The target is a small zinc finger protein, the HVO-2753-like zinc-binding pocket domain-containing protein from the TACK group.

Target: MSKERLVFKLLPVDREVFCTSCGRKVTYERGIVAFKCPNCGEAIIVRCSICRKQANEYVCPNCGFTGP
Starting nanobody, the first running best: QVQLQESGGGLVQPGGSLRLSCAASGSISNIYIMGWYRQAPGKQREQVATINIGDNTYYADSVKGRFTISRDNAKNTVYLQMNSLKPEDTAVYYCNAKIYKSLYYWEQSWGQGTQVTVSS

Predicted complex (target, then binder):
């Protein structure tokens, strides 16, 4: 339960959300995805619509795993 | 803790250029995203440009094609090259760093700000 707070929470009004791939502020934006790092499970990856469309890489801030 | 020191602001004519620098010190190995924000009097602070550890960048629409963010890892410094400056670029520019702490928490550090004034 507590590990999933950020992944499935809607964007709270008192917290900003940023794209892990590019740093763009995506608070209240549609078309974003969020998921736990598939390698370590200990970081939330957020990808904005632009980075999803362009297949830009993300680097897990916890373990360094690189994807898509 | 991360400390950020901005430099390079000043007064410049329309069409001119400035290069802002932001040197990071302290516990810098955990910095994941660095970037520049700006705030003009009476306006909300806005994101200008960011760069993540993988060198992916973002630019606000108002500065695309005129501003370039870059990083020198050897100096732990991020730069904002600002070309073709306009009066509407007048603002205090702030450096920001985002540090990953845990699944639910990112820490931010802010610089003190550097004034950029574009005026004839």
């Amino acid at each position: 339960m507590s590990k999933e707070r950020l992944v499935f929470k809607l964007l709270p009004v008192d917290r900003e959300v940023f794209c892990t791939s590019c740093g763009r502020k995506v608070t209240y934006e549609r078309g974003i995805v969020a998921f736990k790092c598939p390698n370590c499970g200990e970081a939330i990856i957020v990808r904005c619509s632009i980075c999803r469309k362009q297949a830009n890489e993300y680097v897990c801030p916890n373990c360094g795993f690189t994807g898509p | 803790q991360v400390q950020l020191q901005e430099s390079g602001g000043g007064l410049v004519q329309p069409g001119g250029s400035l290069r802002l620098s932001c040197a990071a010190s302290g516990s810098i190995s955990n910095i994941y995203i660095m970037g520049w924000y700006r705030q003009a009097p009476g306006k909300q602070r806005e994101q200008v440009a960011t760069i993540n550890i993988g060198d992916n960048t973002y630019y606000a629409d108002s500065v695309k094609g005129r501003f370039t963010i870059s990083r020198d890892n050897a100096k732990n410094t991020v730069y904002l090259q600002m070309n073709s400056l306009k009066p509407e670029d007048t603002a205090v520019y702030y450096c920001n760093a985002k540090i990953y702490k845990s699944l639910y928490y990112w820490e931010q550090s802010w610089g003190q700000g550097t004034q950029v004034t574009v005026s004839s």

The structures and the binding outcomes here all come from a computer model, and nothing was measured in a lab. Residues are numbered sequentially along each chain.

Q: Does N56H disrupt the binder's association with the target?

A: No, predicted association is essentially unaffected, so the running best stays as it is. Binder N56, in CDR2, H-bonds to the backbone of the target's S21 and E57 and packs against S21 and C22. H56 gives up those H-bonds and rests on the target's N56 and E57 instead. The ring's new contacts probably make up for the lost polar ones.

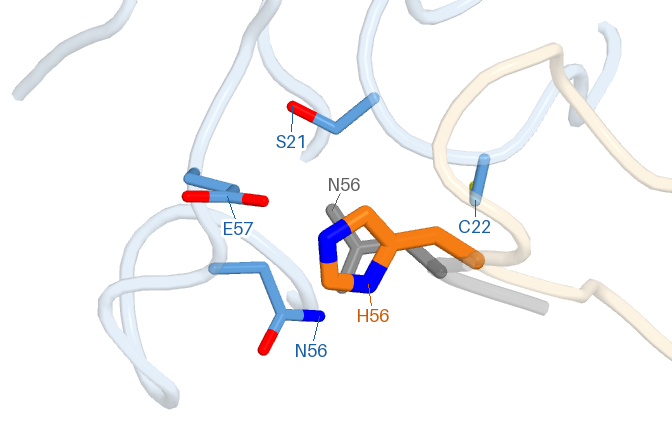
N56H in close-up, with the old side chain in gray, the new one in orange and the target's S21, C22, N56 and E57 in blue. The close-ups each come from a single predicted structure, whose polar contacts are dashed; the text goes by what most predictions agree on, which may be fewer bonds.

Q: Does Y58L undermine what the running best already does well against the target?

A: Yes, the model expects it to, and the mutation is dropped. Y58 sits in CDR2 and lays its ring against the target's C22 and R24. Leucine is greasy but has neither the ring nor the hydroxyl, which likely matters here. The model can't place this variant reliably, so there are no new contacts to compare.

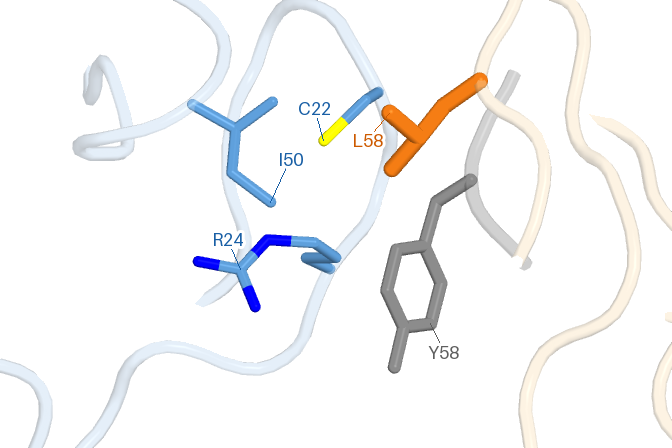
Y58L beside the target's C22, R24 and I50.

Q: Could I trouble you to assess whether Y100W + L103R + Y104F, all in CDR3, turns this binder into a better or a worse binder?

A: Neither; it is predicted to stay comparable, and the running best is unchanged. W100 loses Y100's H-bond to the backbone of the target's E42, but packs on E42 as well as A43, P61 and N62. R103 swaps L103's packing on E42, A43 and I44 for a backbone-to-backbone H-bond with I44. F104 loses a backbone H-bond to R15 and gains packing on P12 and I44. Gains and losses seem to balance, though the round can't say what each mutation contributes.

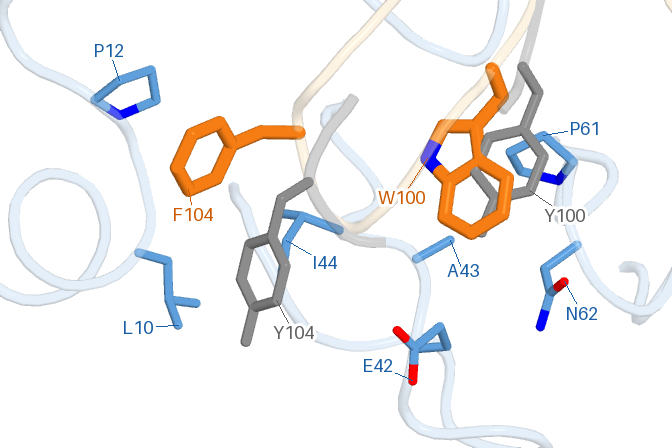
Y100W and Y104F near the target's L10, P12, E42, A43, I44, P61 and N62, with the old binder laid onto the new pose.

Q: Is it true that I51T + Y58H + Q108V would leave binding to the target unaffected?

A: No, binding is predicted to drop, and none of the three is kept. In the running best, I51 in CDR2 has no steady contact with the target, and Q108 in CDR3 only grazes the target's E16. Y58 is the one with real contacts, on C22 and R24. Losing it is a plausible cause, but the mutations came together and the variant has no reliable modelled pose.

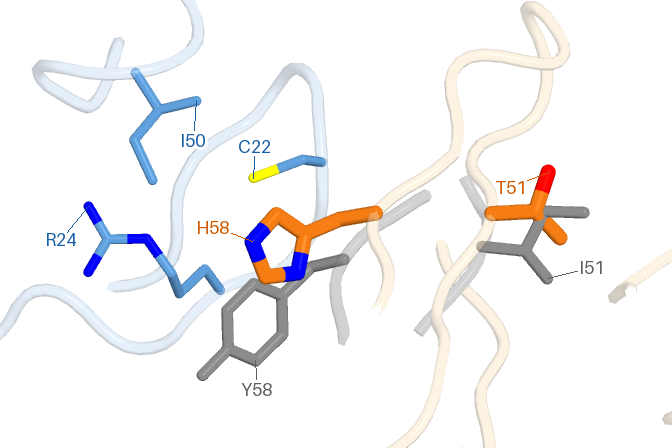
I51T and Y58H in CDR2, with the target's C22, R24 and I50.

Q: Give a verdict on T50N + I51V + N56K, all in CDR2: tighter, looser, or same binding?

A: Much looser, by prediction, so the running best stands. T50 H-bonds to the backbone of the target's C22 and packs on G23, while N56 makes the H-bonds to S21 and E57 described earlier. Both residues are replaced at once, by a bulkier asparagine and a longer, charged lysine, and the model finds no dependable pose. The blame can't be divided among the three.

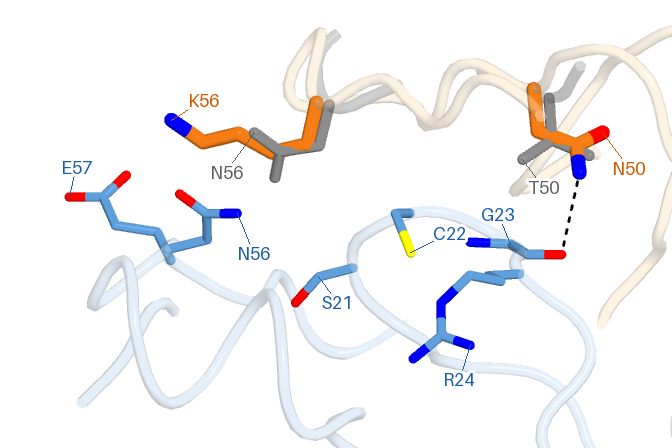
T50N and N56K, with the target's S21, C22, G23, R24, N56 and E57.

Q: Does L103I disrupt the binder's association with the target?

A: No, association is predicted to be promoted, and L103I is carried forward. L103, in CDR3, packs on the target's E42, A43 and I44. I103 keeps all three and adds K36. The two side chains are equally greasy and differ only in shape, so the likeliest reason is a slightly better fit against this strand and loop.

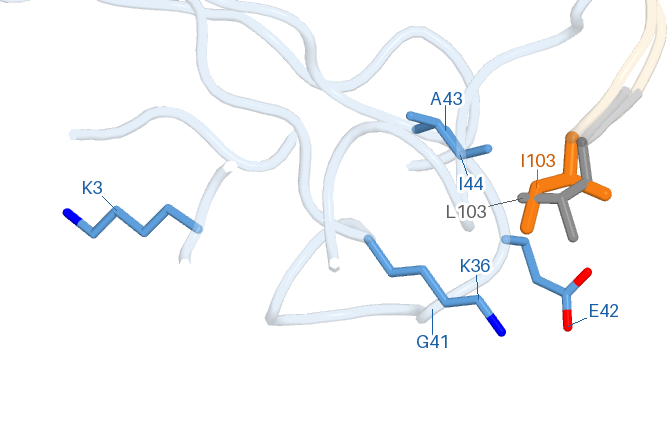
L103I among the target's K3, K36, G41, E42, A43 and I44.

Q: Does Y105F + W106T + Q108E, at the end of CDR3, undermine what the running best already does well against the target?

A: No, it is predicted to build on it, and all three mutations are carried forward. F105 now packs on the target's R15, which Y105 only grazed. T106 keeps W106's contact with F18 but gives up P61, and E108 moves from a faint touch on E16 to packing on F18. The whole pose shifts too: binder N56 gains an H-bond to E57, while Y32 in CDR1 lets go of V59. With so much moving at once, the gain belongs to the set.

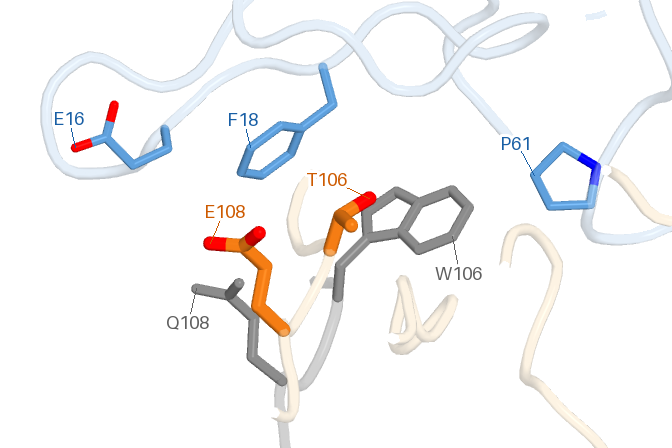
W106T and Q108E by the target's E16, F18 and P61.

Q: Could I trouble you to assess whether Y58L, now tried on the updated running best, turns this binder into a better or a worse binder?

A: A far worse binder, by prediction, and Y58 stays. In the shifted pose Y58 packs on the target's S21, C22, C51 and N56; L58 keeps only C22. I33 and K98 pick up a few contacts nearby, but binder N56 loses its H-bond to E57. The smaller side chain probably can't cover the same surface.

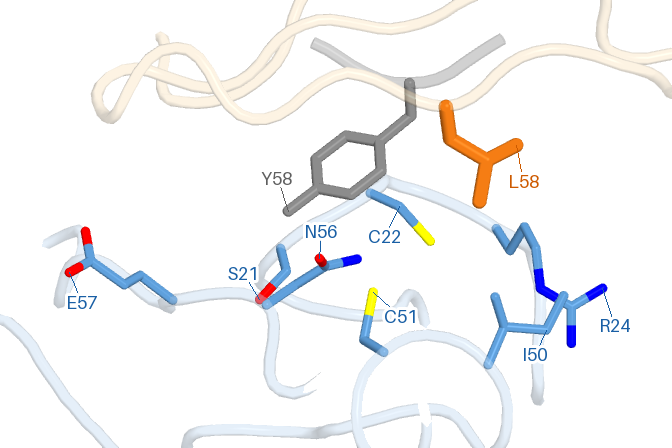
Y58L in the shifted pose, with the target's S21, C22, R24, I50, C51, N56 and E57.

Q: Is it true that I33R would leave binding to the target unaffected?

A: No, binding is predicted to drop sharply, and I33 is kept. I33, in CDR1, packs on the target's T20 and G23. Arginine is much longer and carries a charge, so it likely doesn't suit a spot filled by a compact, greasy side chain. The model has no trustworthy pose for it.

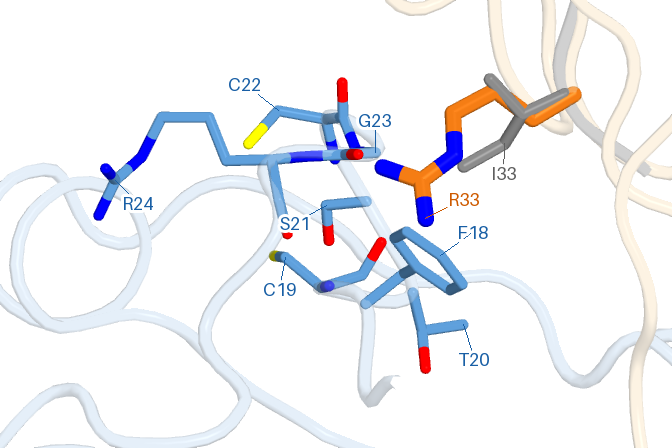
I33R laid onto the pose of the design it was made from, with the target's F18, C19, T20, S21, C22, G23 and R24.

Q: Give a verdict on G54A + K98A + I103G: tighter, looser, or same binding?

A: Much looser, according to the model, and the running best is unchanged. G103 has no side chain to pack on the target's K36, E42, A43 and I44, and is left with a backbone-to-backbone H-bond to I44. A98 loses K98's contact with F18, and Y100 loses its H-bond to E42. G54, in CDR2, made only light contact to begin with. The stripped-out side chains in CDR3 look like the main loss, but the round doesn't separate them.

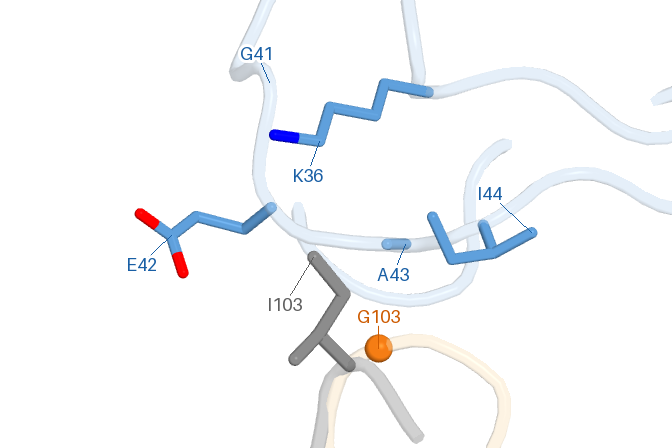
I103G, with the target's K36, G41, E42, A43 and I44.

Q: Does I53D disrupt the binder's association with the target?

A: Yes, association is predicted to be badly disrupted, and I53 remains. I53, in CDR2, packs on the target's V59. D53 still sits against V59, but it puts a negative charge on a greasy neighbor, which is the probable problem. Elsewhere only a detail changes, with binder N56 now H-bonding to the backbone of E57.

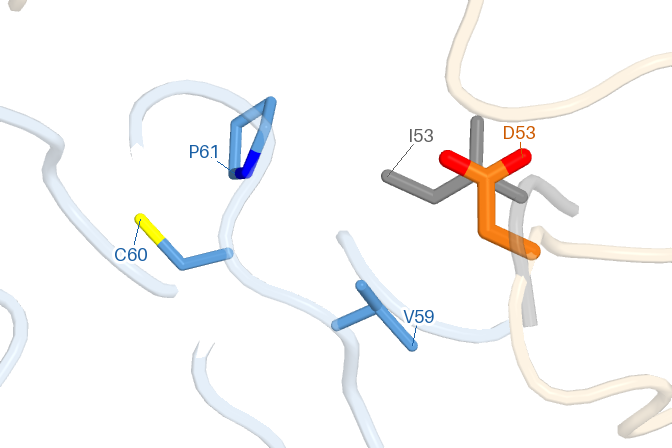
I53D facing the target's V59, C60 and P61.

Q: Does Y58T undermine what the running best already does well against the target?

A: Yes, severely, in the model's estimate, so the tyrosine stays. T58 has a hydroxyl but no ring, and it keeps only C22 of Y58's four target contacts. Around it, Q47 in the framework stops packing on R24, and N52 loses its H-bond to the backbone of S21. A hydroxyl alone apparently isn't enough here; the ring's size seems to matter.

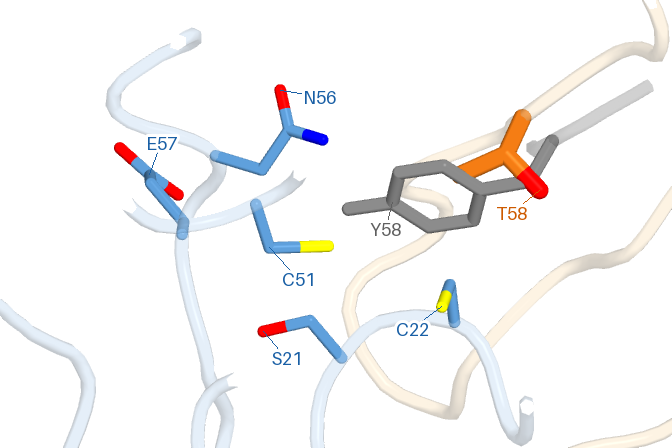
Y58T, with the target's S21, C22, C51, N56 and E57.

Q: Could I trouble you to assess whether T50S turns this binder into a better or a worse binder?

A: A worse binder, by prediction, and T50 stays. The change removes a single methyl group, and S50 still H-bonds to the backbone of the target's C22. The contacts at this position therefore don't explain the drop. What does change is farther off: binder N56 loses its H-bond to E57 and T106 no longer packs on F18, while Y104 gains a backbone H-bond to R15.

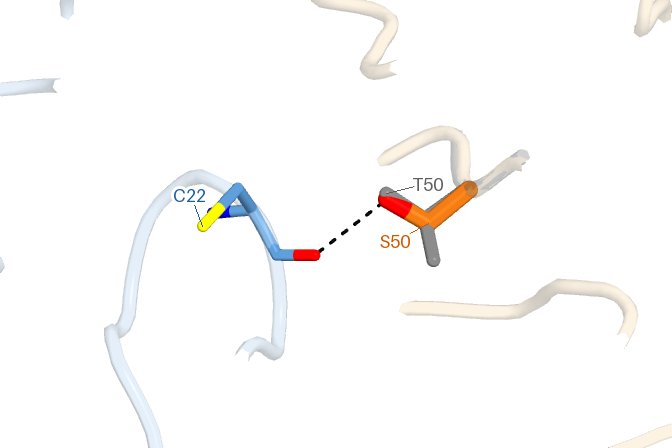
T50S next to the target's C22.

Q: Is it true that Y104R would leave binding to the target unaffected?

A: No, binding is predicted to drop, and Y104 is kept. Y104, in CDR3, packs on the target's I44. R104 only brushes L10, R15 and I44, and a positive charge probably gains little beside greasy residues and another arginine. Y32 also loses T20, and binder N56 loses E57, though Q47 and T50 pick up contacts around G23.

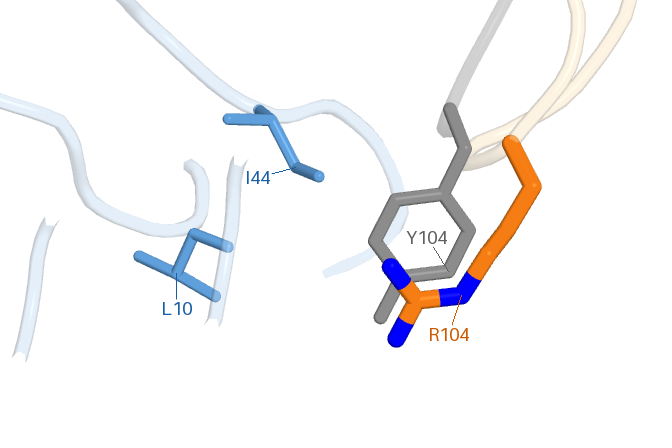
Y104R near the target's L10 and I44.

Q: Give a verdict on Y32V + I33T + I103Q: tighter, looser, or same binding?

A: Much looser, the model predicts, and none of the three is adopted. V32 keeps Y32's packing on the target's P61 but not on T20. T33 merely grazes G23. Q103 trades packing on K36, E42, A43 and I44 for a backbone-to-backbone H-bond with I44. All three give up greasy or aromatic surface, which likely hurts, but no single one can be blamed.

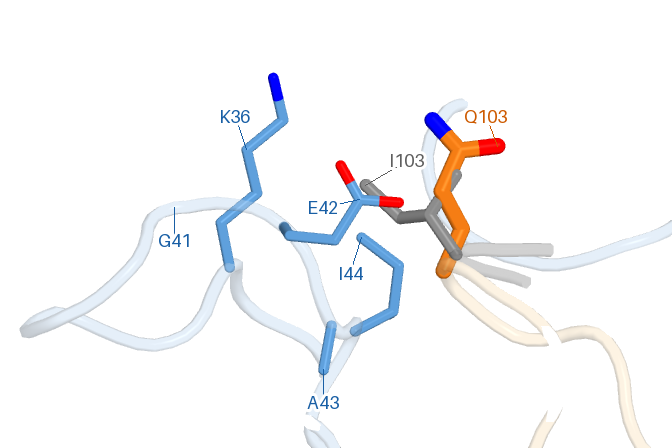
I103Q, with the target's K36, G41, E42, A43 and I44.

Q: Does I53V disrupt the binder's association with the target?

A: Yes, association is predicted to be disrupted, though less severely than with I53D, and I53 stays. V53 is still greasy and still packs on the target's V59. It is one carbon smaller, so it may fill the space less well. Binder N56 also loses its H-bond to E57.

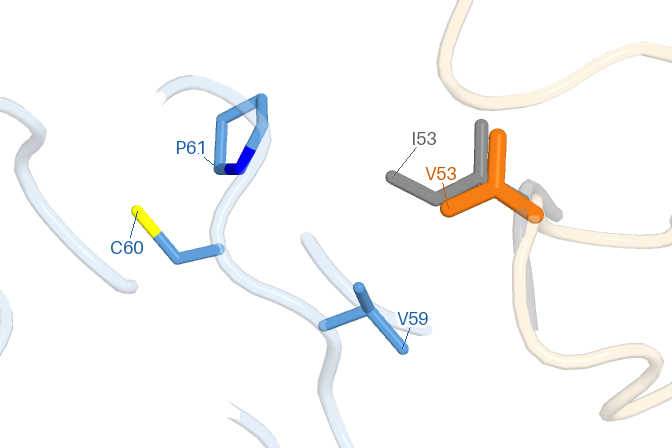
I53V against the target's V59, C60 and P61.

Q: Does G54R undermine what the running best already does well against the target?

A: No, it is predicted to build on it, and G54R is carried forward. G54, in CDR2, barely reaches the target's E57 and V59. R54 packs on E57, V59 and T66 and forms a salt bridge with E57, so pairing opposite charges is the likely reason for the gain. Y58 also gains an H-bond to the backbone of E57. There are costs: Y32 loses T20, I33 loses G23, and N52 loses its H-bond to S21.

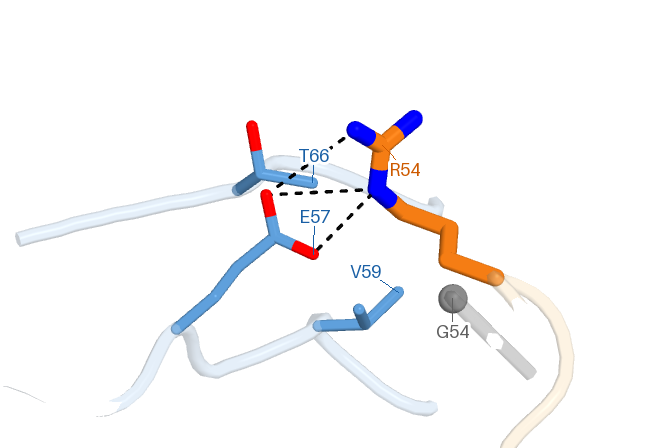
G54R reaching toward the target's E57, V59 and T66.

Q: Could I trouble you to assess whether Y58I + F105D + T106W turns this binder into a better or a worse binder?

A: A far worse binder, by prediction, and the running best holds. I58 still packs on the target's S21, C22 and N56 but can't make Y58's H-bond to E57. D105 only grazes R15, where F105 packed, and W106 leaves F18 for P12 and R15. T50 loses its H-bond to C22, and R54 no longer packs on E57. The damage is spread out, so it can't be pinned on one mutation.

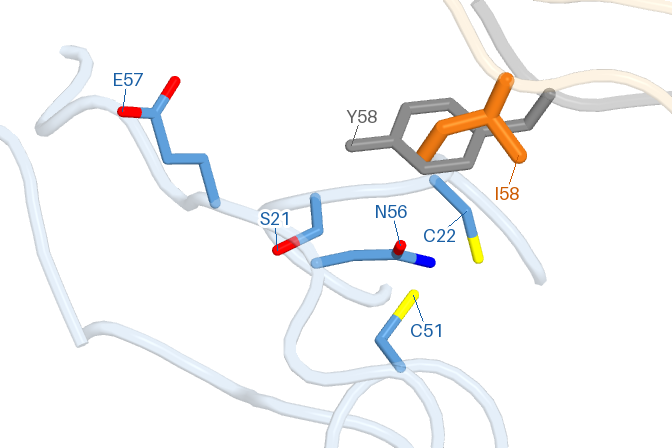
Y58I, with the target's S21, C22, C51, N56 and E57.

Q: Is it true that Y32N + R54F + Y100W would leave binding to the target unaffected?

A: No, binding is predicted to drop sharply, and all three are set aside. N32 replaces an aromatic ring that packs on the target's P61, F54 can't form the salt bridge to E57, and W100 replaces a tyrosine that H-bonds to E42. Losing the charge pair is a reasonable suspect, but the model offers no reliable pose, so the shares remain unknown.

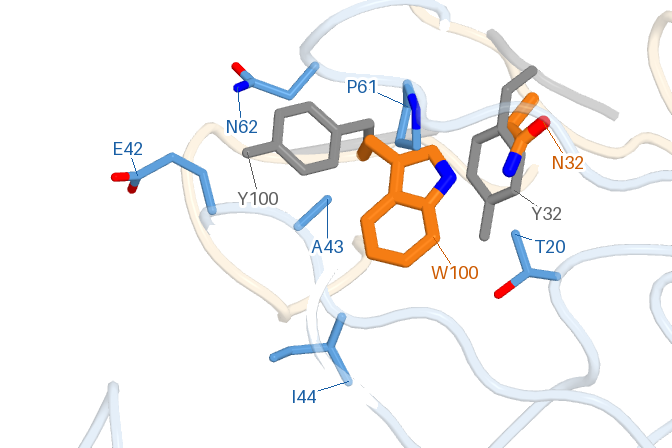
Y32N and Y100W, with the target's T20, E42, A43, I44, P61 and N62.

That was the last round. The best design overall carries G54R, L103I, Y105F, W106T and Q108E, and is predicted to bind far better than the starting nanobody: QVQLQESGGGLVQPGGSLRLSCAASGSISNIYIMGWYRQAPGKQREQVATINIRDNTYYADSVKGRFTISRDNAKNTVYLQMNSLKPEDTAVYYCNAKIYKSIYFTEESWGQGTQVTVSS

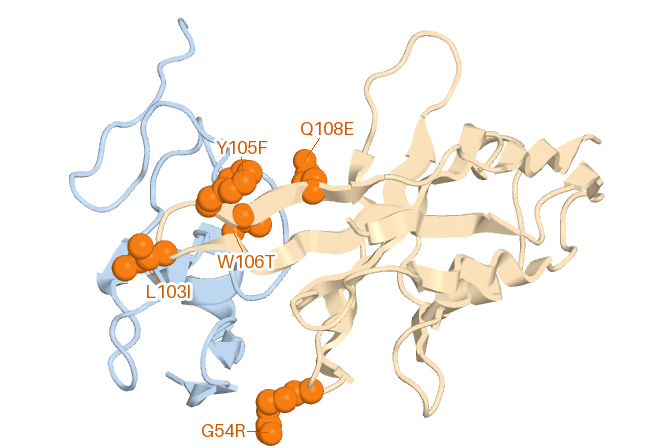
The whole complex, with the target in pale blue, the binder in pale orange and the side chains that differ from the start as orange spheres.

So what does this target want from a binder? The predictions favor a tyrosine at 58, lying over the target's S21, C22 and N56. Leucine and threonine each fail there alone, and histidine and isoleucine fail in company. Position 53 wants a greasy side chain the size of isoleucine against V59: valine is predicted to be worse, and aspartate much worse. Next door, position 54 favors a long, positive side chain that can pair with E57.

In CDR3, position 103 favors isoleucine against E42, A43 and I44. Glycine and glutamine there appear only in combinations that do badly, though arginine appears in one that breaks even. Position 104 favors an aromatic near I44 and P12; arginine is predicted to be worse, while phenylalanine is tolerated alongside other changes. Phenylalanine at 105, threonine at 106 and glutamate at 108 help as a set, around R15 and F18.

Threonine at 50 is worth keeping, since even serine costs something, and I33 shouldn't become arginine. Position 56 is more forgiving, at least of histidine in the starting design. Tyrosines at 32 and 100 keep useful contacts, but they were only changed alongside other residues, so their own weight stays uncertain. Above all, the predictions advise against putting charge on the greasy patch at V59, or trimming the side chains that cover the target's surface.